A computed minibinder at an exposed strand edge of a PqqD family protein

The target is a bacterial protein of the PqqD family, and the site poses a mixed chemical problem. An exposed strand offers backbone groups that need hydrogen-bonding partners, while nearby helices present greasy and aromatic patches among several charged side chains. A binder must therefore pair with the strand, cover the nonpolar surface and answer the charges, all at once. Everything reported here, structures and binding effects alike, is computed, and nothing has been measured.

Target sequence: MNKRYKGEEKMINMYGIVPRPCVLSETDSDGKIVLLKPKFKSAFTLKFLAPLSRHKDYKIHLDEVGSAIWKRIDGKMNTGKIAEEISREFGDNVDPVFERVGTFIQQLKYAKLIEY

The starting template is a minibinder of 84 residues.

Starting sequence: EEEEEEEVSIKVNQEVDEELIDAMFELADELGLPSVYIEQDDPKRLELIFPNPDPPDEVKMLIFVIEDGRLVEIRRRIRRRRAQ

Predicted structure:
Amino acid sequence: MNKRYKGEEKMINMYGIVPRPCVLSETDSDGKIVLLKPKFKSAFTLKFLAPLSRHKDYKIHLDEVGSAIWKRIDGKMNTGKIAEEISREFGDNVDPVFERVGTFIQQLKYAKLIEY
Amino acid sequence: EEEEEEEVSIKVNQEVDEELIDAMFELADELGLPSVYIEQDDPKRLELIFPNPDPPDEVKMLIFVIEDGRLVEIRRRIRRRRAQ
Repeated sequence: MNKRYKGEEKMINMYGIVPRPCVLSETDSDGKIVLLKPKFKSAFTLKFLAPLSRHKDYKIHLDEVGSAIWKRIDGKMNTGKIAEEISREFGDNVDPVFERVGTFIQQLKYAKLIEY
Repeated sequence: EEEEEEEVSIKVNQEVDEELIDAMFELADELGLPSVYIEQDDPKRLELIFPNPDPPDEVKMLIFVIEDGRLVEIRRRIRRRRAQ
């Protein structure tokens, strides 16, 4: 592992991460992604409480860049490659892109919206 | 009757993990906040914004600010009604 730059080490780690989605998604009227996070997680609440609720999911609205990242989360593309493609799509507006994508992916994982 | 808007902001410094994120959604559910927006204006700074679809009620918006893997701010915007 190259230890000369913290940014370089973080970017190298991102190429080893291949995220896949854990939740369903839909597209809103503006073309942005909305994630459907289940409210009920345990077998008991899923079986007995979820059928009583009209709204079984939290809707999680992603911004334009977040939506573009999500569309590339497919269990095949690594996070470093995702960052490269986002940089190509949005240019300097998303710089530093590796940090931006890395931060976003980490939060998606903590929210159990992706796995890797 | 005049509408007043109040924002309460708390500075914190807490490492973000799955348990903290679960607690944020649990609090939002207790407050009746049905959805969240994930916004990122700065590469290191991510905001979880829970708006209230019924704006004249008590809590208009709940915002968690995550910076560099840490929860650094909790903002709550409320609508306060002045009695005549």

In the starting model, the binder's second strand pairs with target residues Lys59 and His61 through Val36 and Ile38. Its first helix lays Phe25 on the target's Tyr58 and Ile60 and Ile21 on Tyr110, while binder residues Gln40 and Pro43 meet the target helix around Arg100. Each mutant below is compared with the template current at that point.

The first mutant combines two changes, Gln40 to Ile and Pro43 to Asn. The predicted effect is strongly negative, and the template stays as it was. In the template, the side chain of Gln40, near the end of the second strand, hydrogen-bonds to the backbone of the target's Arg100, and Pro43, in the following loop, rests on Pro96, Glu99 and Arg100. Neither replacement is placed reliably. Isoleucine cannot form a side-chain hydrogen bond, which may contribute, but the two changes are not separated.

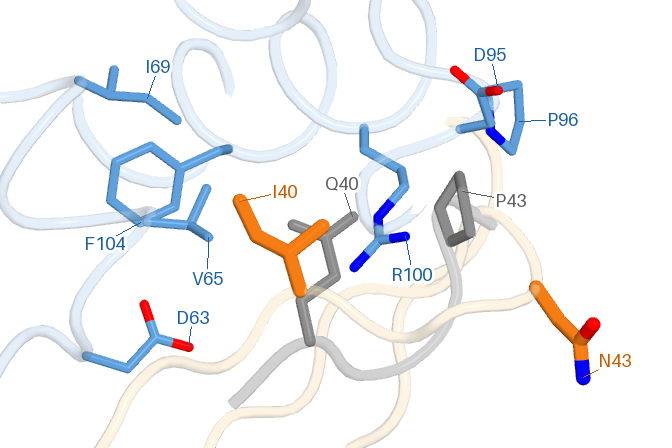
Gln40 to Ile and Pro43 to Asn, with the old side chains in gray, the new ones in orange and target residues, including Asp63, Pro96 and Arg100, in blue. These views use one predicted model apiece and draw its polar contacts as dashes; the text counts only contacts that most of the models share.

The next mutant carries Ile21 to Val on the first helix and Tyr37 to Asn on the second strand. Predicted affinity increases, and both changes enter the template. Val21 keeps the contact of Ile21 with the target's Tyr110 and Ala111, so a smaller nonpolar side chain appears sufficient there. Asn37 touches His61 only lightly, where Tyr37 had lain against it. The contacts do not explain the gain.

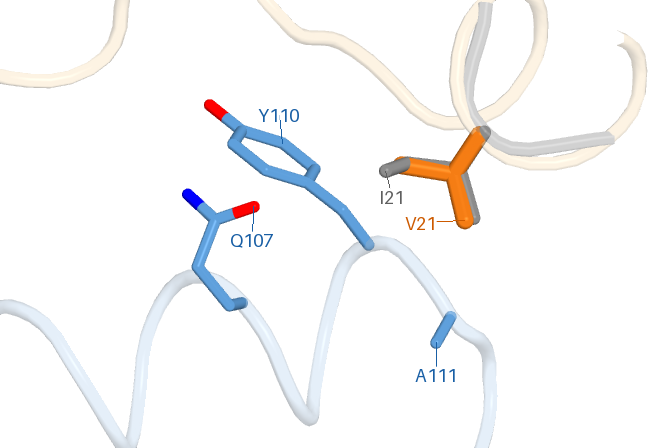
Ile21 to Val, shown with target residues Gln107, Tyr110 and Ala111.

Asp22 to Gln, on the first helix, is then paired with Ser35 to Leu, at the start of the second strand. Predicted affinity decreases greatly, and the template is kept. Asp22 forms salt bridges with the target's Lys41 and Lys112, and Ser35 lies against Lys59. The model gives no dependable position for either new side chain. Glutamine is neutral and cannot replace the salt bridges, a plausible part of the loss, though leucine may also contribute.

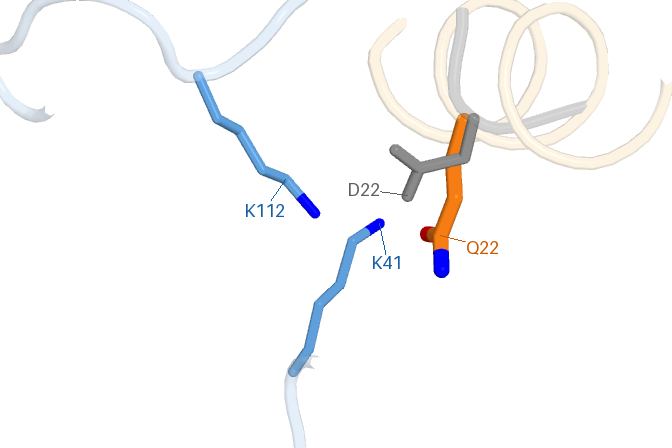
Asp22 to Gln, laid onto the earlier design's pose, with target residues Lys41 and Lys112.

Another mutant joins Pro34 to Asp, in the loop before the second strand, with Lys44 to Arg, in the loop after it. The predicted effect is positive, and the template now includes both. Pro34 makes only slight contact with the target, whereas Asp34 forms a salt bridge with Lys39 and a backbone pair with Lys59. Arg44 retains the salt bridge that Lys44 makes with Glu99. The new attraction between Asp34 and Lys39 is a likely source of the gain.

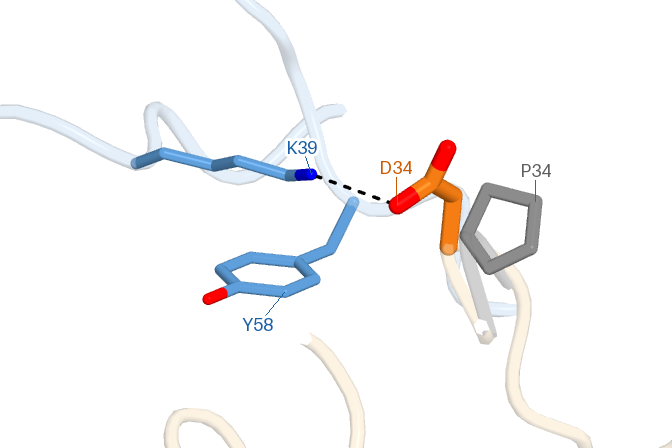
Pro34 to Asp, with target residues Lys39 and Tyr58.

Two changes on the first helix follow, Phe25 to Leu and Asp29 to Ser. The predicted effect is strongly negative, and neither is carried forward. Leu25 still meets the target's Lys37 and Tyr58 but loses Ile60 and the backbone hydrogen bond to Tyr58. Ser29 still touches Tyr58 but gives up the salt bridge of Asp29 with Lys39. Loss of an aromatic ring and of a charge could each matter, and this mutant cannot apportion the damage.

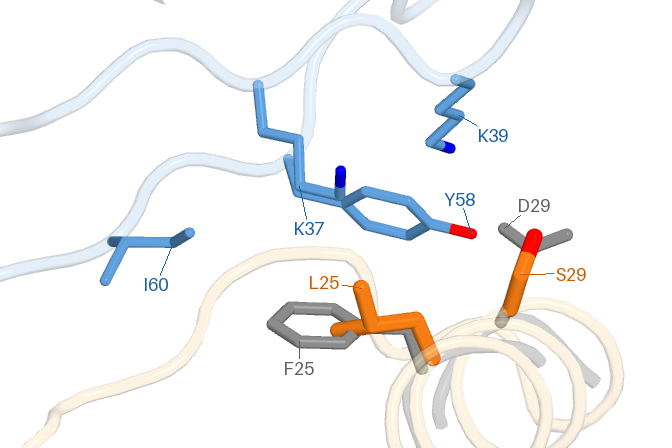
Phe25 to Leu and Asp29 to Ser, with target residues Lys37, Lys39, Tyr58 and Ile60.

Phe25 is changed again, this time to Tyr, together with Asp42 to Gly at the end of the second strand. Predicted affinity increases, and the template takes up both changes. Tyr25 keeps every contact of Phe25, including the backbone hydrogen bond to the target's Tyr58, which fits a role for the aromatic ring. Position 42 grazes Arg100 before and after. Some contacts of Leu46 and Ile66 with the target helix weaken, so the contacts leave the gain unexplained.

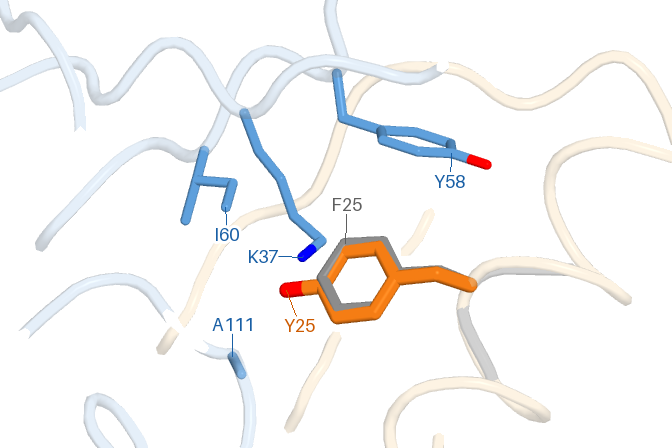
Phe25 to Tyr, with target residues Lys37, Tyr58, Ile60 and Ala111.

The mutant with Glu39 to Gln, on the second strand, and Arg45 to Asn, on the third, has a strongly negative predicted effect. The template is unchanged. Glu39 only brushes the target's Asp63 and Arg45 only brushes Thr103, yet neither replacement is placed with confidence. Such slight contacts do not account for so large a loss.

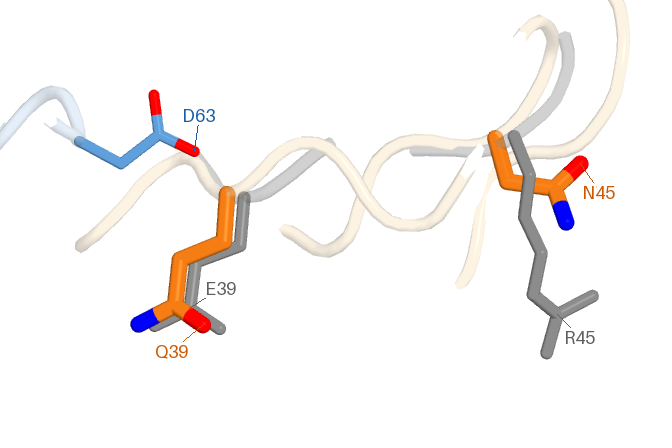
Glu39 to Gln and Arg45 to Asn, with target residue Asp63.

Glu39 is next changed to Tyr, alongside Ile66 to Ser on the fourth strand. Again predicted affinity falls by a large margin, and the template stands. Glu39 and Ile66 make only marginal contact, with the target's Asp63 and Gln107 respectively, and the model settles on no clear position for Tyr39 or Ser66. The contacts offer no explanation here either.

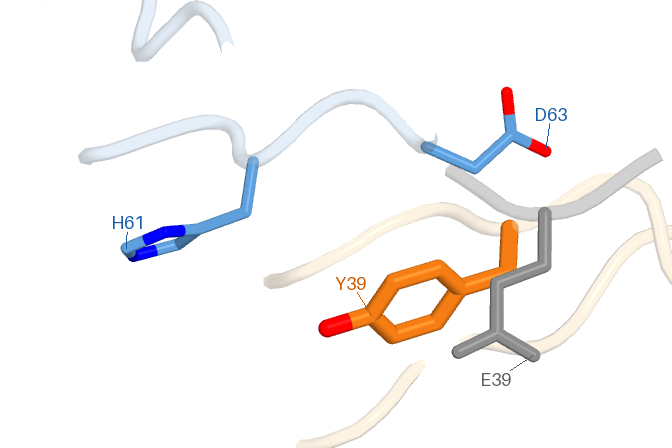
Glu39 to Tyr, laid onto the earlier design's pose, with target residues His61 and Asp63.

Tyr25 to Leu is combined with Leu48 to Arg on the third strand. The predicted effect is strongly negative, so Tyr25 and Leu48 remain. Tyr25 covers the target's Lys37, Tyr58 and Ile60, while Leu48 hardly reaches Gln107. Neither new side chain has a trustworthy position. Leucine lacks an aromatic ring, which may again be costly at position 25, although the arginine is a second possible cause.

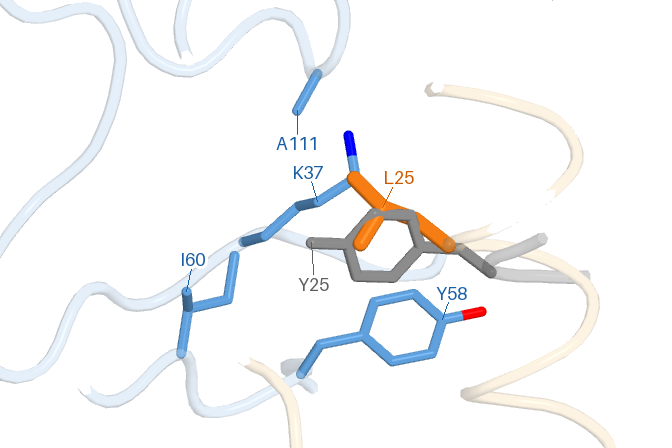
Tyr25 to Leu, laid onto the earlier design's pose, with target residues Lys37, Tyr58, Ile60 and Ala111.

Gln40 to Arg and Leu46 to Ser come together in the following mutant. Predicted affinity decreases greatly, and both changes are dropped. Gln40 sits against the target's Arg100 and hydrogen-bonds to its backbone, and Leu46, on the third strand, lies on Thr103 and Gln107. The model supports neither replacement's placement. An arginine beside Arg100 brings like charges together, and serine offers less nonpolar surface than leucine, so either change could be responsible.

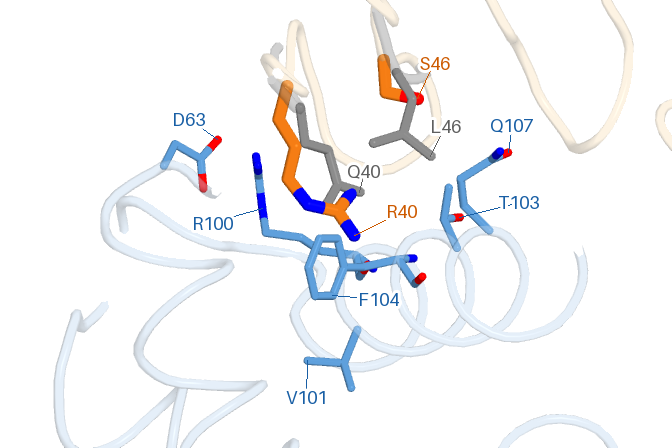
Gln40 to Arg and Leu46 to Ser, laid onto the earlier design's pose, with target residues including Asp63, Arg100, Thr103 and Gln107.

A further mutant changes Val21 to Arg and Ile38 to Asn. The predicted effect is strongly negative, and the template persists. Val21 covers the target's Tyr110 and Ala111. Ile38, in the middle of the second strand, pairs with His61 through its backbone and rests on Ile60, Leu62 and Phe104. Both changes put polar groups against largely nonpolar surface, a likely reason for the loss, and no firm pose results.

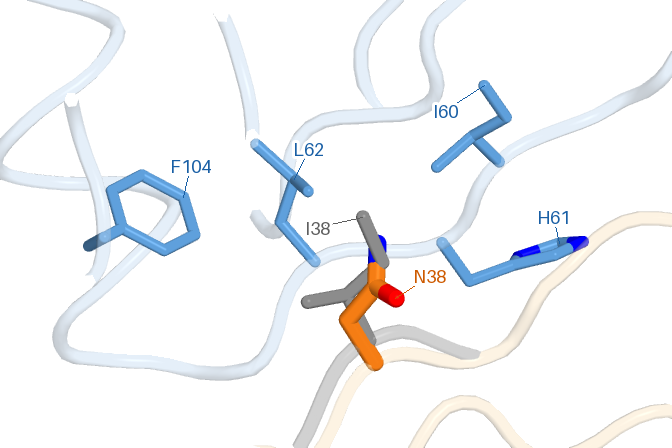
Ile38 to Asn, laid onto the earlier design's pose, with target residues Ile60, His61, Leu62 and Phe104.

With Asp22 to Ala and Leu46 to Phe, predicted affinity decreases plainly, though less severely than in the preceding mutant. The template is retained. Ala22 has no lasting contact with the target, so the salt bridge of Asp22 with Lys112 disappears. Phe46 keeps the contacts of Leu46 with Thr103 and Gln107 and adds Phe104. The lost charge pair is the likelier cause, but the bulkier Phe46 is not excluded.

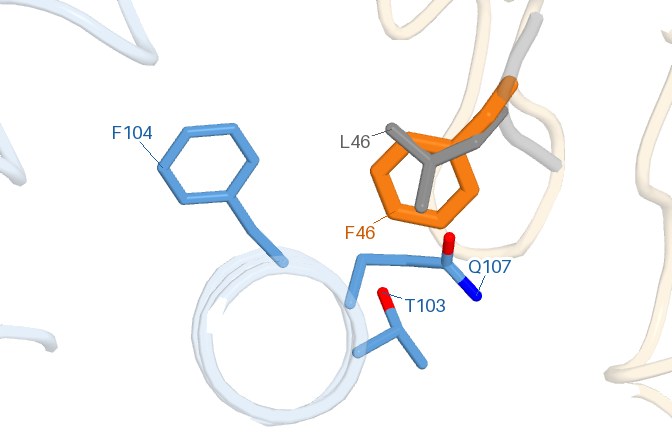
Leu46 to Phe, with target residues Thr103, Phe104 and Gln107.

At the start of the first helix, Asp17 to Asn is joined with Glu18 to Met. The predicted effect is positive, and both changes pass into the template. Residue 17 skims the target's Tyr110 in either form. Glu18 lies on Tyr110 and Lys112, and Met18 extends this contact to Lys109. Methionine's long nonpolar side chain may suit the tyrosine ring, though the pair is not tested separately.

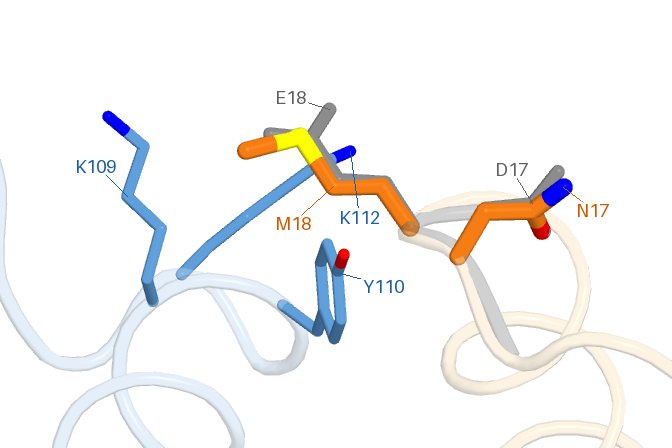
Glu18 to Met and Asp17 to Asn, with target residues Lys109, Tyr110 and Lys112.

Glu2 to Val, near the binder's start, accompanies Gln40 to Ser. Predicted affinity decreases greatly, and the template stays the same. Residue 2 has no steady contact with the target before or after. Ser40 keeps a backbone hydrogen bond to Asp63 but loses every listed contact of Gln40 with Arg100. Serine is probably too short to replace glutamine, and position 40 is the likelier source of the loss.

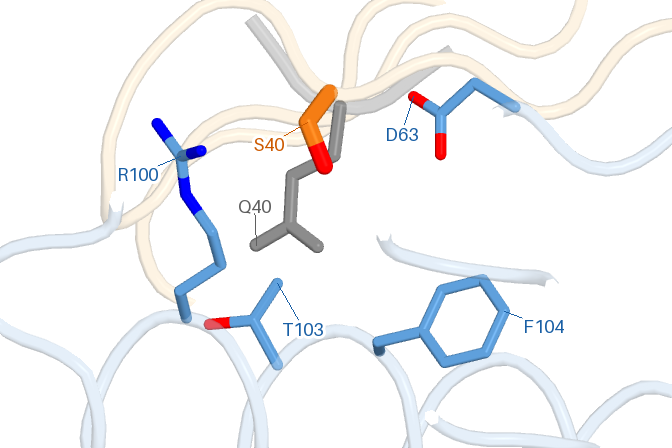
Gln40 to Ser, with target residues Asp63, Arg100, Thr103 and Phe104.

Val36 to Ile and Gln40 to Tyr are both on the second strand. The predicted effect is strongly negative, and neither change is adopted. Val36 pairs with the target's Lys59 and His61 through its backbone and rests on Ile60, while Gln40 holds Arg100. Neither new residue is positioned reliably. Tyrosine is much bulkier than glutamine and may not fit its place, but the isoleucine could share the blame.

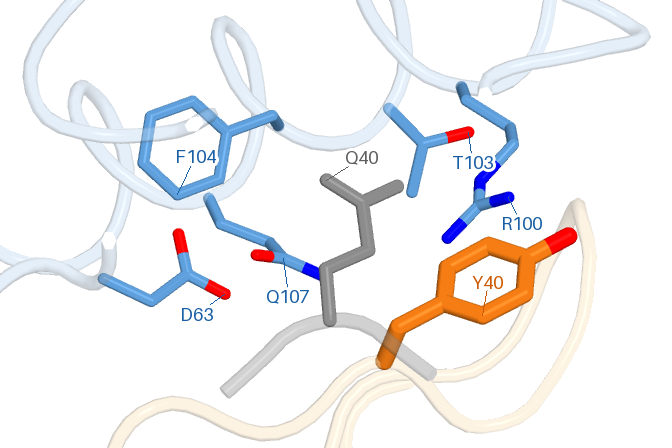
Gln40 to Tyr, with target residues Asp63, Arg100, Thr103, Phe104 and Gln107.

Ser35 to Glu and Leu46 to Ile leave predicted affinity essentially unchanged, and the template is not replaced. Glu35 keeps the hydrogen bond of Ser35 to the target's His61 and also lies against Lys59. Ile46 keeps Thr103 and Gln107 and adds Phe104. The extra contacts bring no predicted benefit.

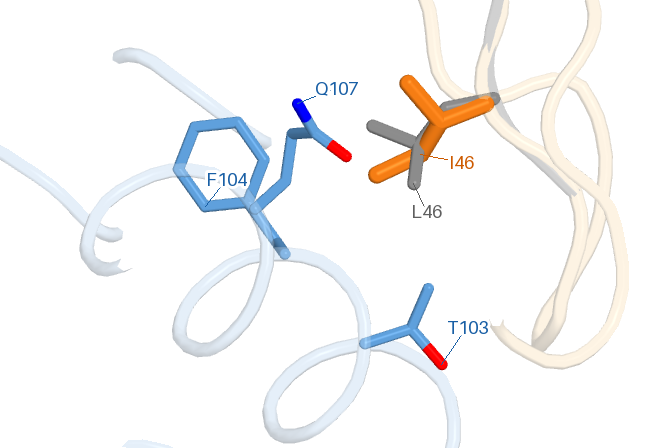
Leu46 to Ile, with target residues Thr103, Phe104 and Gln107.

The best design is therefore the template formed when Asn17 and Met18 were added. It also carries Val21, Tyr25, Asp34, Asn37, Gly42 and Arg44, and its predicted affinity is far higher than that of the starting design. In its final model, Asp34 contacts the target's His55 rather than Lys39, while Asp29 holds Lys39.

Final sequence: EEEEEEEVSIKVNQEVNMELVDAMYELADELGLDSVNIEQDGPRRLELIFPNPDPPDEVKMLIFVIEDGRLVEIRRRIRRRRAQ

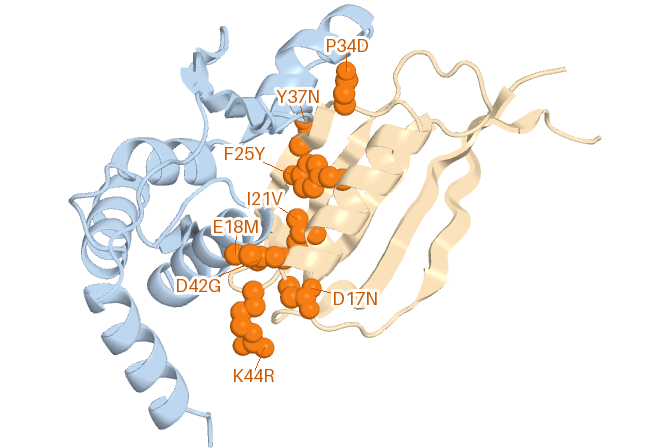
The whole final complex, with the target in pale blue, the binder in pale orange and the side chains that differ from the start as orange spheres.

Taken together, the predictions favor a binder whose second strand pairs with the target's Lys59 and His61, with nonpolar side chains at positions 36 and 38 facing Ile60, Leu62 and Phe104. At position 40 they favor glutamine: isoleucine, arginine, serine and tyrosine all accompany large losses, though always beside another change. Position 25 appears to want an aromatic side chain, since phenylalanine and tyrosine are both accommodated, whereas leucine fails in two different pairings. Against Tyr110, a modest nonpolar residue at 21 and methionine at 18 are favored. Acids at 22 and 29 suit the target's lysines, and a basic residue at 44 suits Glu99. Position 46 keeps its contacts as leucine or isoleucine, while serine there remains doubtful. Changes to avoid are those that remove the acid at 22 or place polar groups at 21 and 38. Glu39 is also best left alone, although its contacts do not show why.